Q: The target is archease from an Elusimicrobiota bacterium: MKRFEVVEHTADVGILVYGKNLPELFENAPFGMFSILVEDLLEKVKPLEKIEIQVDGVDFESLLVNFLNELVFLFSARKMLFVDFKVLSLEKYFVKAEVFGEKIDPTRHKLNFEIKSATYHNLKIEKVDDTWRCQIIFDV

The starting minibinder is: MSKFERLLEEFADRFFELFEKKGSKDDEIYELFVRFLERLRSYDDDSDDVIDHAERQIENIERYYQ

A: All structures and binding outcomes here come from computation, not from experiment.

Q: What do R35Q, H53F and Y64Q do to the binder?

A: The starting design has no reliable placement, so the old residues have no assignable contacts. The variant is predicted to improve binding and becomes the parent sequence. In helix 2, Q35 lies against target D56 and G57, hydrogen bonding to the G57 backbone. In helix 3, F53 meets target N69, V72 and F73, and Q64 meets target Y120. Phenylalanine plausibly suits that largely nonpolar patch better than histidine, though the three mutations share the credit.

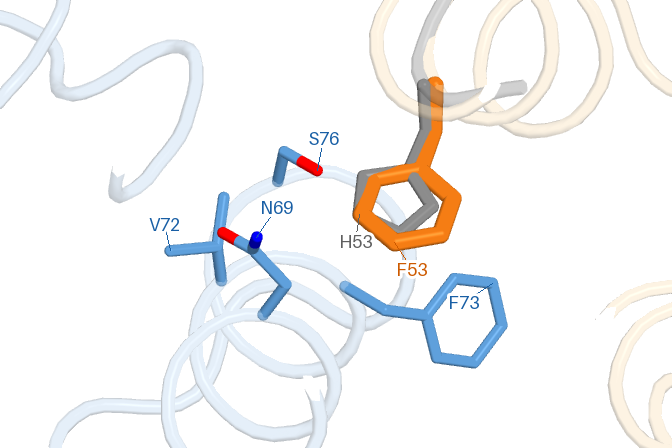
H53F is shown near target N69, V72, F73 and S76, with the old side chain gray, the new one orange and target residues blue. The close-ups each come from a single predicted structure, whose polar contacts are dashed; a bond that most other predictions lack is treated as absent in the text.

Q: What about F53I?

A: F53 rests against target N69, V72 and F73. With isoleucine, the design comes out far behind in the prediction and loses its defined pose. Hydrophobicity alone seems insufficient, as a shorter, branched side chain probably cannot cover the same surface as the ring.

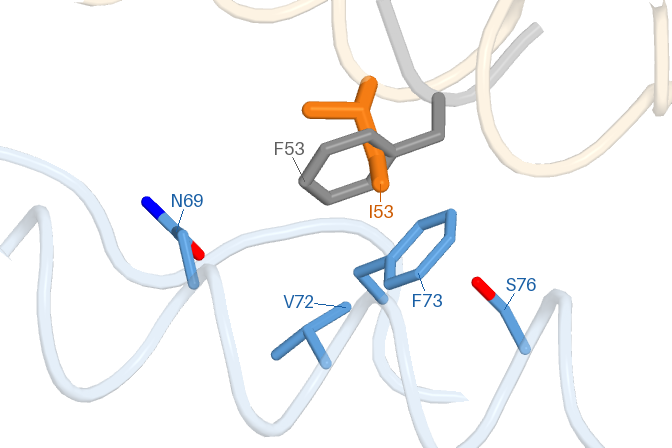
F53I is overlaid on the parent's pose beside target N69, V72, F73 and S76.

Q: And E31R with R39I?

A: In helix 2, E31 touches target V58 and R39 touches target N66. This variant is much less likely to bind, by the model, and cannot be placed reliably. Reversing one charge or removing a long polar side chain could each be responsible.

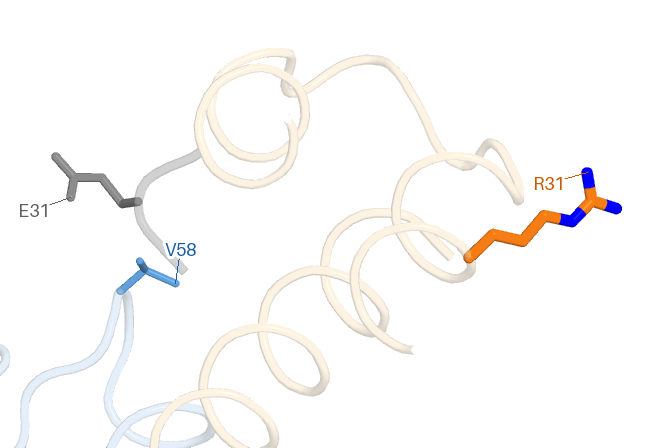
E31R is overlaid on the parent's pose near target V58.

Q: How does E28A fare?

A: E28, also in helix 2, leans on target V58. Alanine is predicted to be strongly deleterious, leaving no dependable pose. It may be too short to maintain that contact.

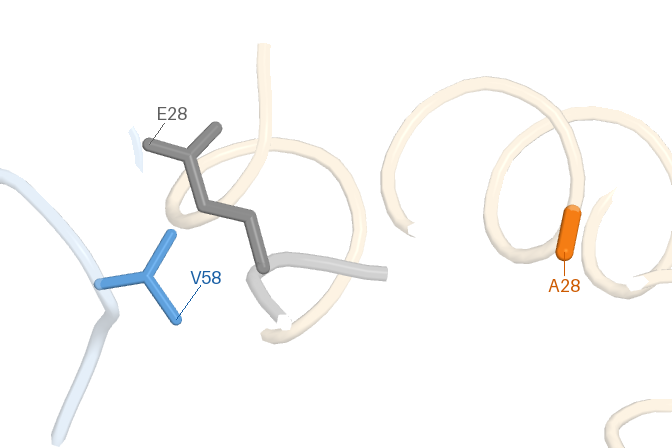
E28A is superimposed on the parent's pose by target V58.

Q: What happens with I61F?

A: I61, in helix 3, makes no consistent contact with the target. The variant is far superior by the score and becomes the parent sequence. F61 also stays off the target, but contacts shift elsewhere. Binder Q35 gains a hydrogen bond to target D56 and touches target V58, while binder R63 forms a salt bridge with target D139. Binder E28 leaves target V58, and binder F53 leaves target N69. The larger ring may adjust how the binder's helices fit together, an indirect effect the contacts cannot confirm.

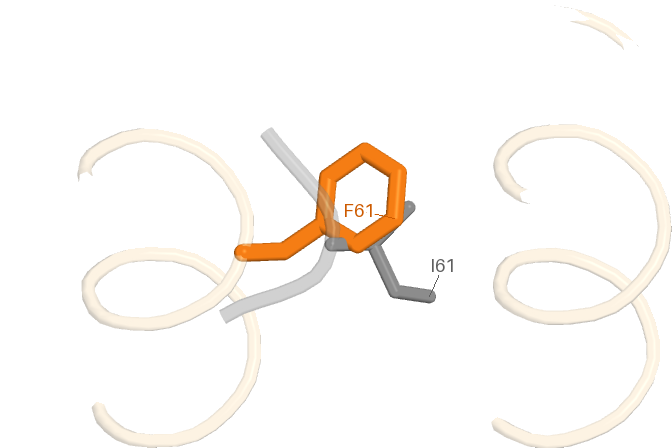
I61F is shown with no target residue close enough to draw.

Q: What does D52E do?

A: D52 sits in helix 3 without a lasting target contact. Glutamate is predicted to impair binding severely, and the pose becomes uncertain. The contacts do not explain why one extra methylene matters so much.

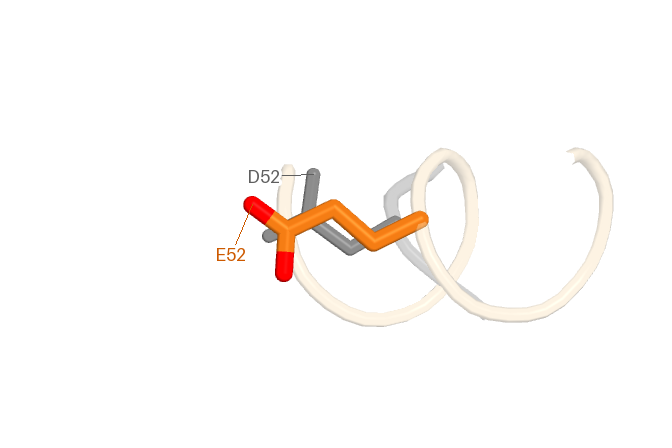
D52E appears without any nearby target residue.

Q: How about V50K with R56K?

A: In helix 3, V50 nestles against target F73 and R56 lies along target K116. The pair comes out far behind in the prediction, with no settled placement. Putting a charge against an aromatic surface makes V50K the likelier cause, but it is not tested alone.

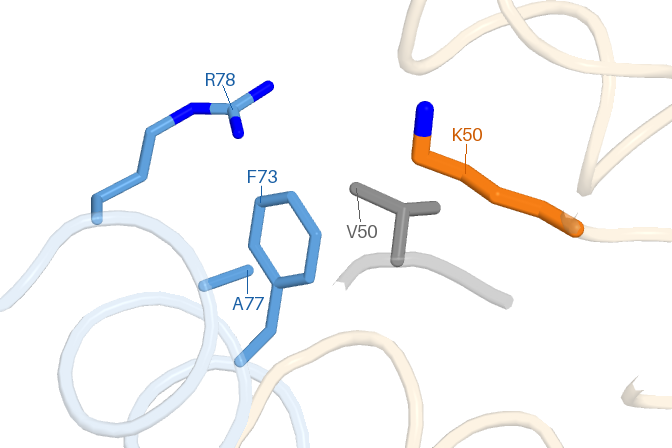
V50K is laid onto the parent's pose near target F73, A77 and R78.

Q: And F53V with Q57S?

A: F53 covers target V72 and F73, while Q57, a helical turn along, touches and hydrogen bonds to target N69. By the model, the variant is far less likely to bind, and its position is unresolved. Both side chains shrink, probably sacrificing nonpolar coverage and polar reach together.

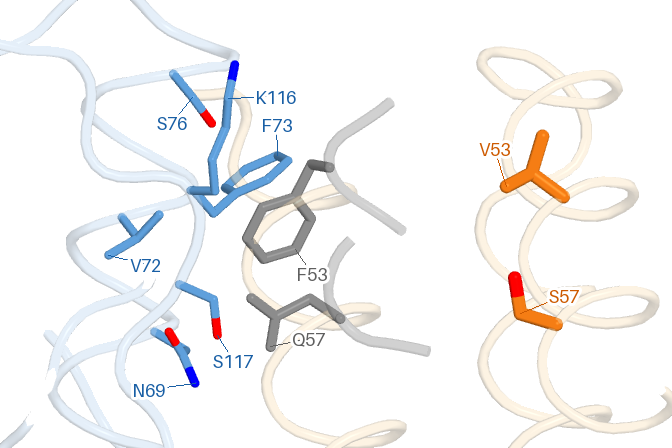
F53V and Q57S are laid onto the parent's pose beside target N69, V72, F73, K116 and S117.

Q: What comes of E28K with N60S?

A: E28 has no regular target contact in this parent, and N60, in helix 3, touches target T119. The pair is predicted to be beneficial and is carried forward. K28 forms a salt bridge with target D59, and S60 hydrogen bonds to target D139. Binder Q57 adds hydrogen bonds to target S117 and the K116 backbone, and binder Q64 reaches target T119, though binder Q35 loses target V58. Lysine complements the nearby acid and a small serine may let the helix settle closer, but their contributions cannot be separated.

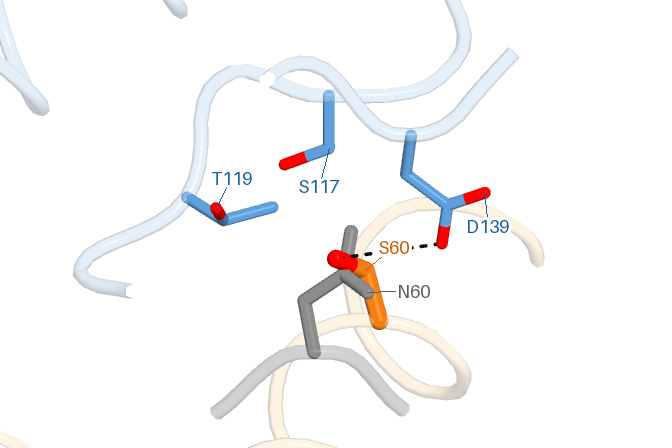
N60S is shown with target S117, T119 and D139.

Q: What about Y30F?

A: Y30, in helix 2, does not engage the target. The mutation is predicted to be neutral, so the parent sequence stays. F30 makes no steady contact either, although binder K28 now touches target V58. The hydroxyl appears dispensable.

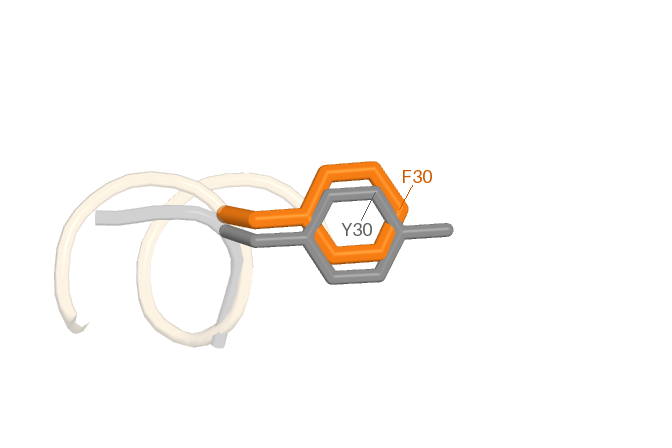
Y30F is shown with no target residue in range.

Q: How do E31A and F36L fare together?

A: E31 lies against target V58, whereas F36, in the same helix, has no persistent target contact. The variant is inferior by the score. A31 only grazes target V58, L36 stays off the target, and binder R39 loses its hydrogen bond to the target N66 backbone. Reduced coverage of V58 or altered packing within the binder could be responsible.

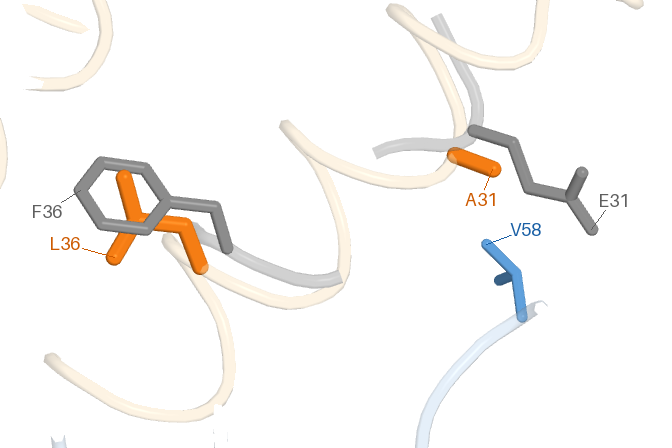
E31A and F36L are shown with target V58.

Q: And F11R with V34E?

A: Neither F11 in helix 1 nor V34 in helix 2 holds a target contact. The variant comes out about level in the prediction and is not kept. The new residues also stay clear, which probably explains the tolerance, although binder D45 loses its salt bridge with target R78.

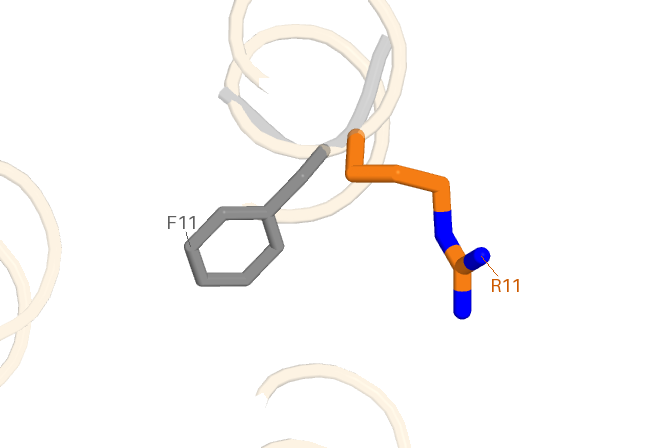
F11R appears with no target residue nearby.

Q: What if V34E is paired with D52E?

A: Both old residues lack steady target contacts. Predicted binding is essentially unchanged, and the parent sequence stands. Neither glutamate engages the target, while binder K28 sits more snugly against target D59. D52E was very costly alone in an earlier parent, so its effect seems to depend on the surrounding sequence.

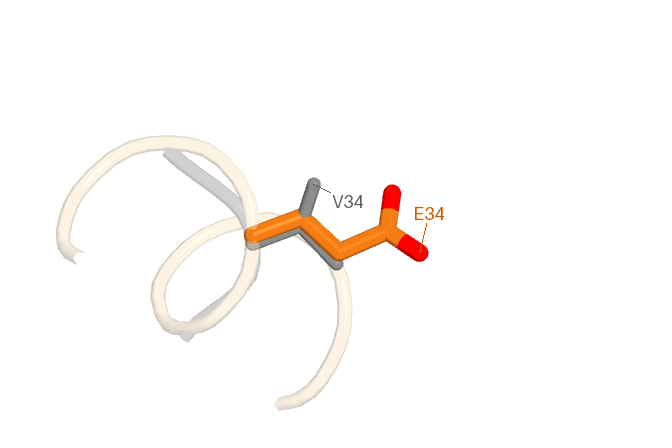
V34E is shown without any neighboring target residue.

Q: What do F11R, E20K and R56D do?

A: F11 and E20, in helix 1, make no regular target contact, while R56 forms a salt bridge with target E114 and lies along target K116. The combination is predicted to be neutral and is not adopted. R11 and K20 remain off the target. D56 of the binder still touches target K116 but brings a like charge near target E114. Binder Q35 gains a hydrogen bond to the target D56 backbone, and binder D45 loses its salt bridge with target R78. These shifts may be minor or may offset each other.

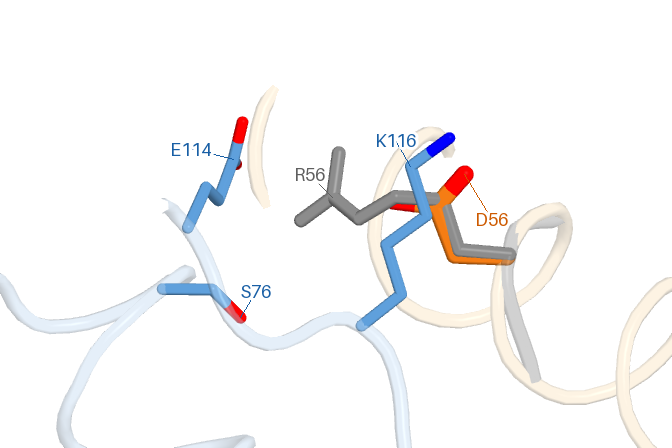
R56D is shown among target S76, E114 and K116.

Q: And R56D alone?

A: It replaces the same arginine, paired with target E114 and touching target K116. The variant is about as likely to bind as the parent, by the model, and is not retained. Aspartate keeps the K116 contact without the E114 salt bridge, suggesting that the bridge adds little.

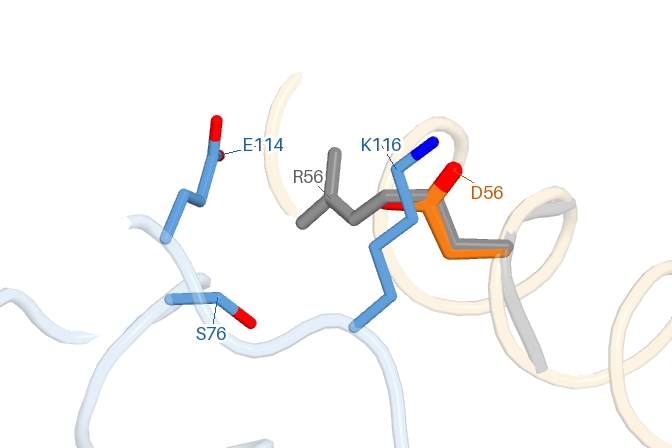
R56D appears beside target S76, E114 and K116.

Q: What happens with Q57R?

A: Q57 hydrogen bonds to target N69, S117 and the K116 backbone. Arginine is predicted to impair binding. It touches target N69 and S117 but makes none of those bonds. Binder R39 gains contact with target V55, and binder R63 ends up near the like charge of target K116. Glutamine's amide, which both donates and accepts hydrogen bonds, probably fits this polar site better.

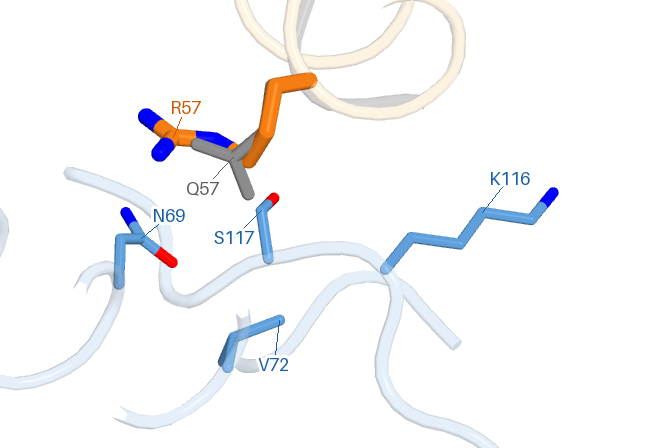
Q57R is shown with target N69, V72, K116 and S117.

Q: How does Q35S fare?

A: Q35 hydrogen bonds to target D56 and N66 and rests on target G57. Serine is on a par with it by the score, so the parent sequence stays. S35 merely brushes target V58 and N66, implying that glutamine's bonds are not essential here.

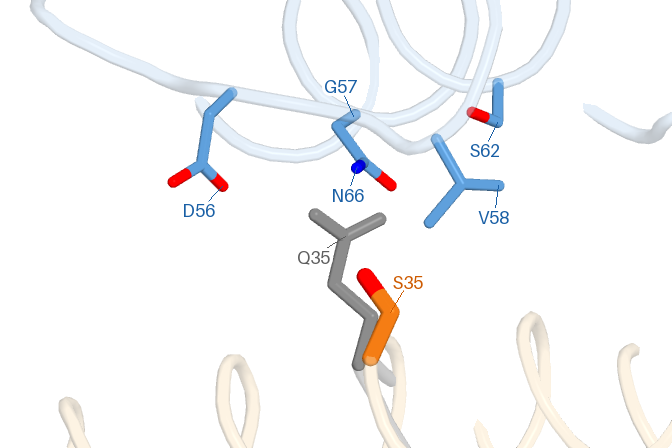
Q35S is shown near target D56, G57, V58, S62 and N66.

Q: What about E31T?

A: E31 sits against target V58. The mutation is predicted to be neutral and is not carried forward. T31 preserves that contact, though binder L32 loses its own with V58 and binder R63 nears the like charge of target K116. Covering the valine may matter more than carrying a negative charge.

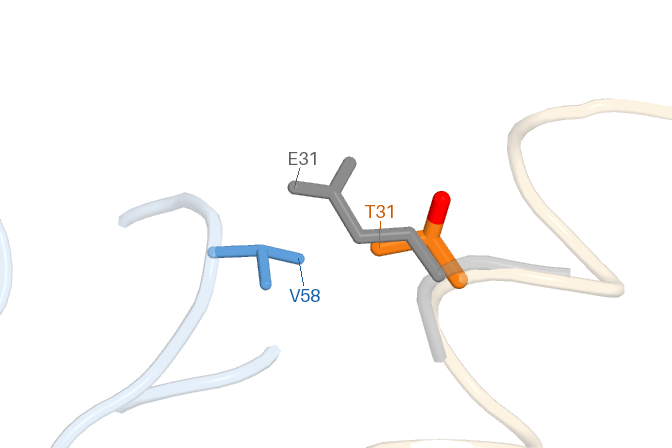
E31T is shown next to target V58.

Q: And F11R with R56D?

A: F11 is off the interface, while R56 pairs with target E114 and touches target K116. The prediction puts the variant level with the parent, which is retained. R11 stays off the target, binder D56 keeps only the K116 contact, and binder L32 loses target V58. Again, the E114 salt bridge looks optional.

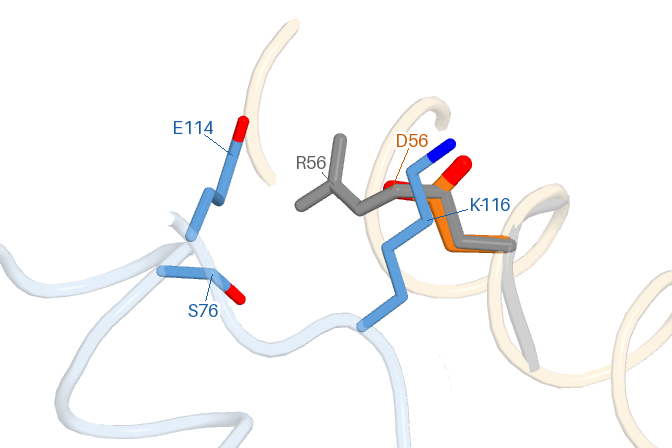
R56D is drawn with target S76, E114 and K116.

Q: Which design is best overall?

A: The one carrying E28K, R35Q, H53F, N60S, I61F and Y64Q, which has a confidently modelled interface and comes out far ahead of the start in the prediction: MSKFERLLEEFADRFFELFEKKGSKDDKIYELFVQFLERLRSYDDDSDDVIDFAERQIESFERQYQ

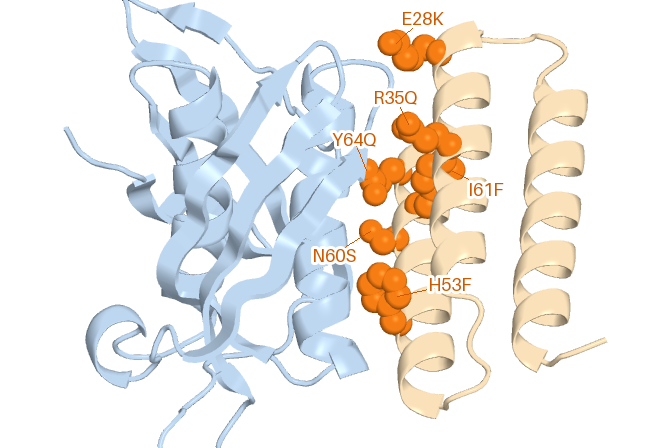
The final complex shows the target in pale blue, the binder in pale orange and side chains that differ from the start as orange spheres.

Q: What does this target want from a binder?

A: The predictions favor nonpolar cover for target V72 and F73, supplied by aromatic F53 alongside V50 and Y43, and a glutamine at binder position 57 to hydrogen bond with target N69, S117 and the K116 backbone. They also favor phenylalanine at binder position 61, which seems to act indirectly. Binder K28 facing target D59 and S60 facing target D139 are favored as a pair, and binder position 31 appears to need enough bulk to reach target V58.

Other modelled contacts are not tested individually: binder R39 and Y43 with target E70, binder D49 with target K79, binder R63 with target D139, and binder Q64 with target T119 and Y120. Binder positions 35 and 56 accept substitutions despite losing polar bonds.

The predictions argue against smaller aliphatic residues at binder position 53 and arginine at 57. Less certainly, because these mutations come in pairs, they disfavor lysine at 50, alanine or arginine at 31, and losing R39.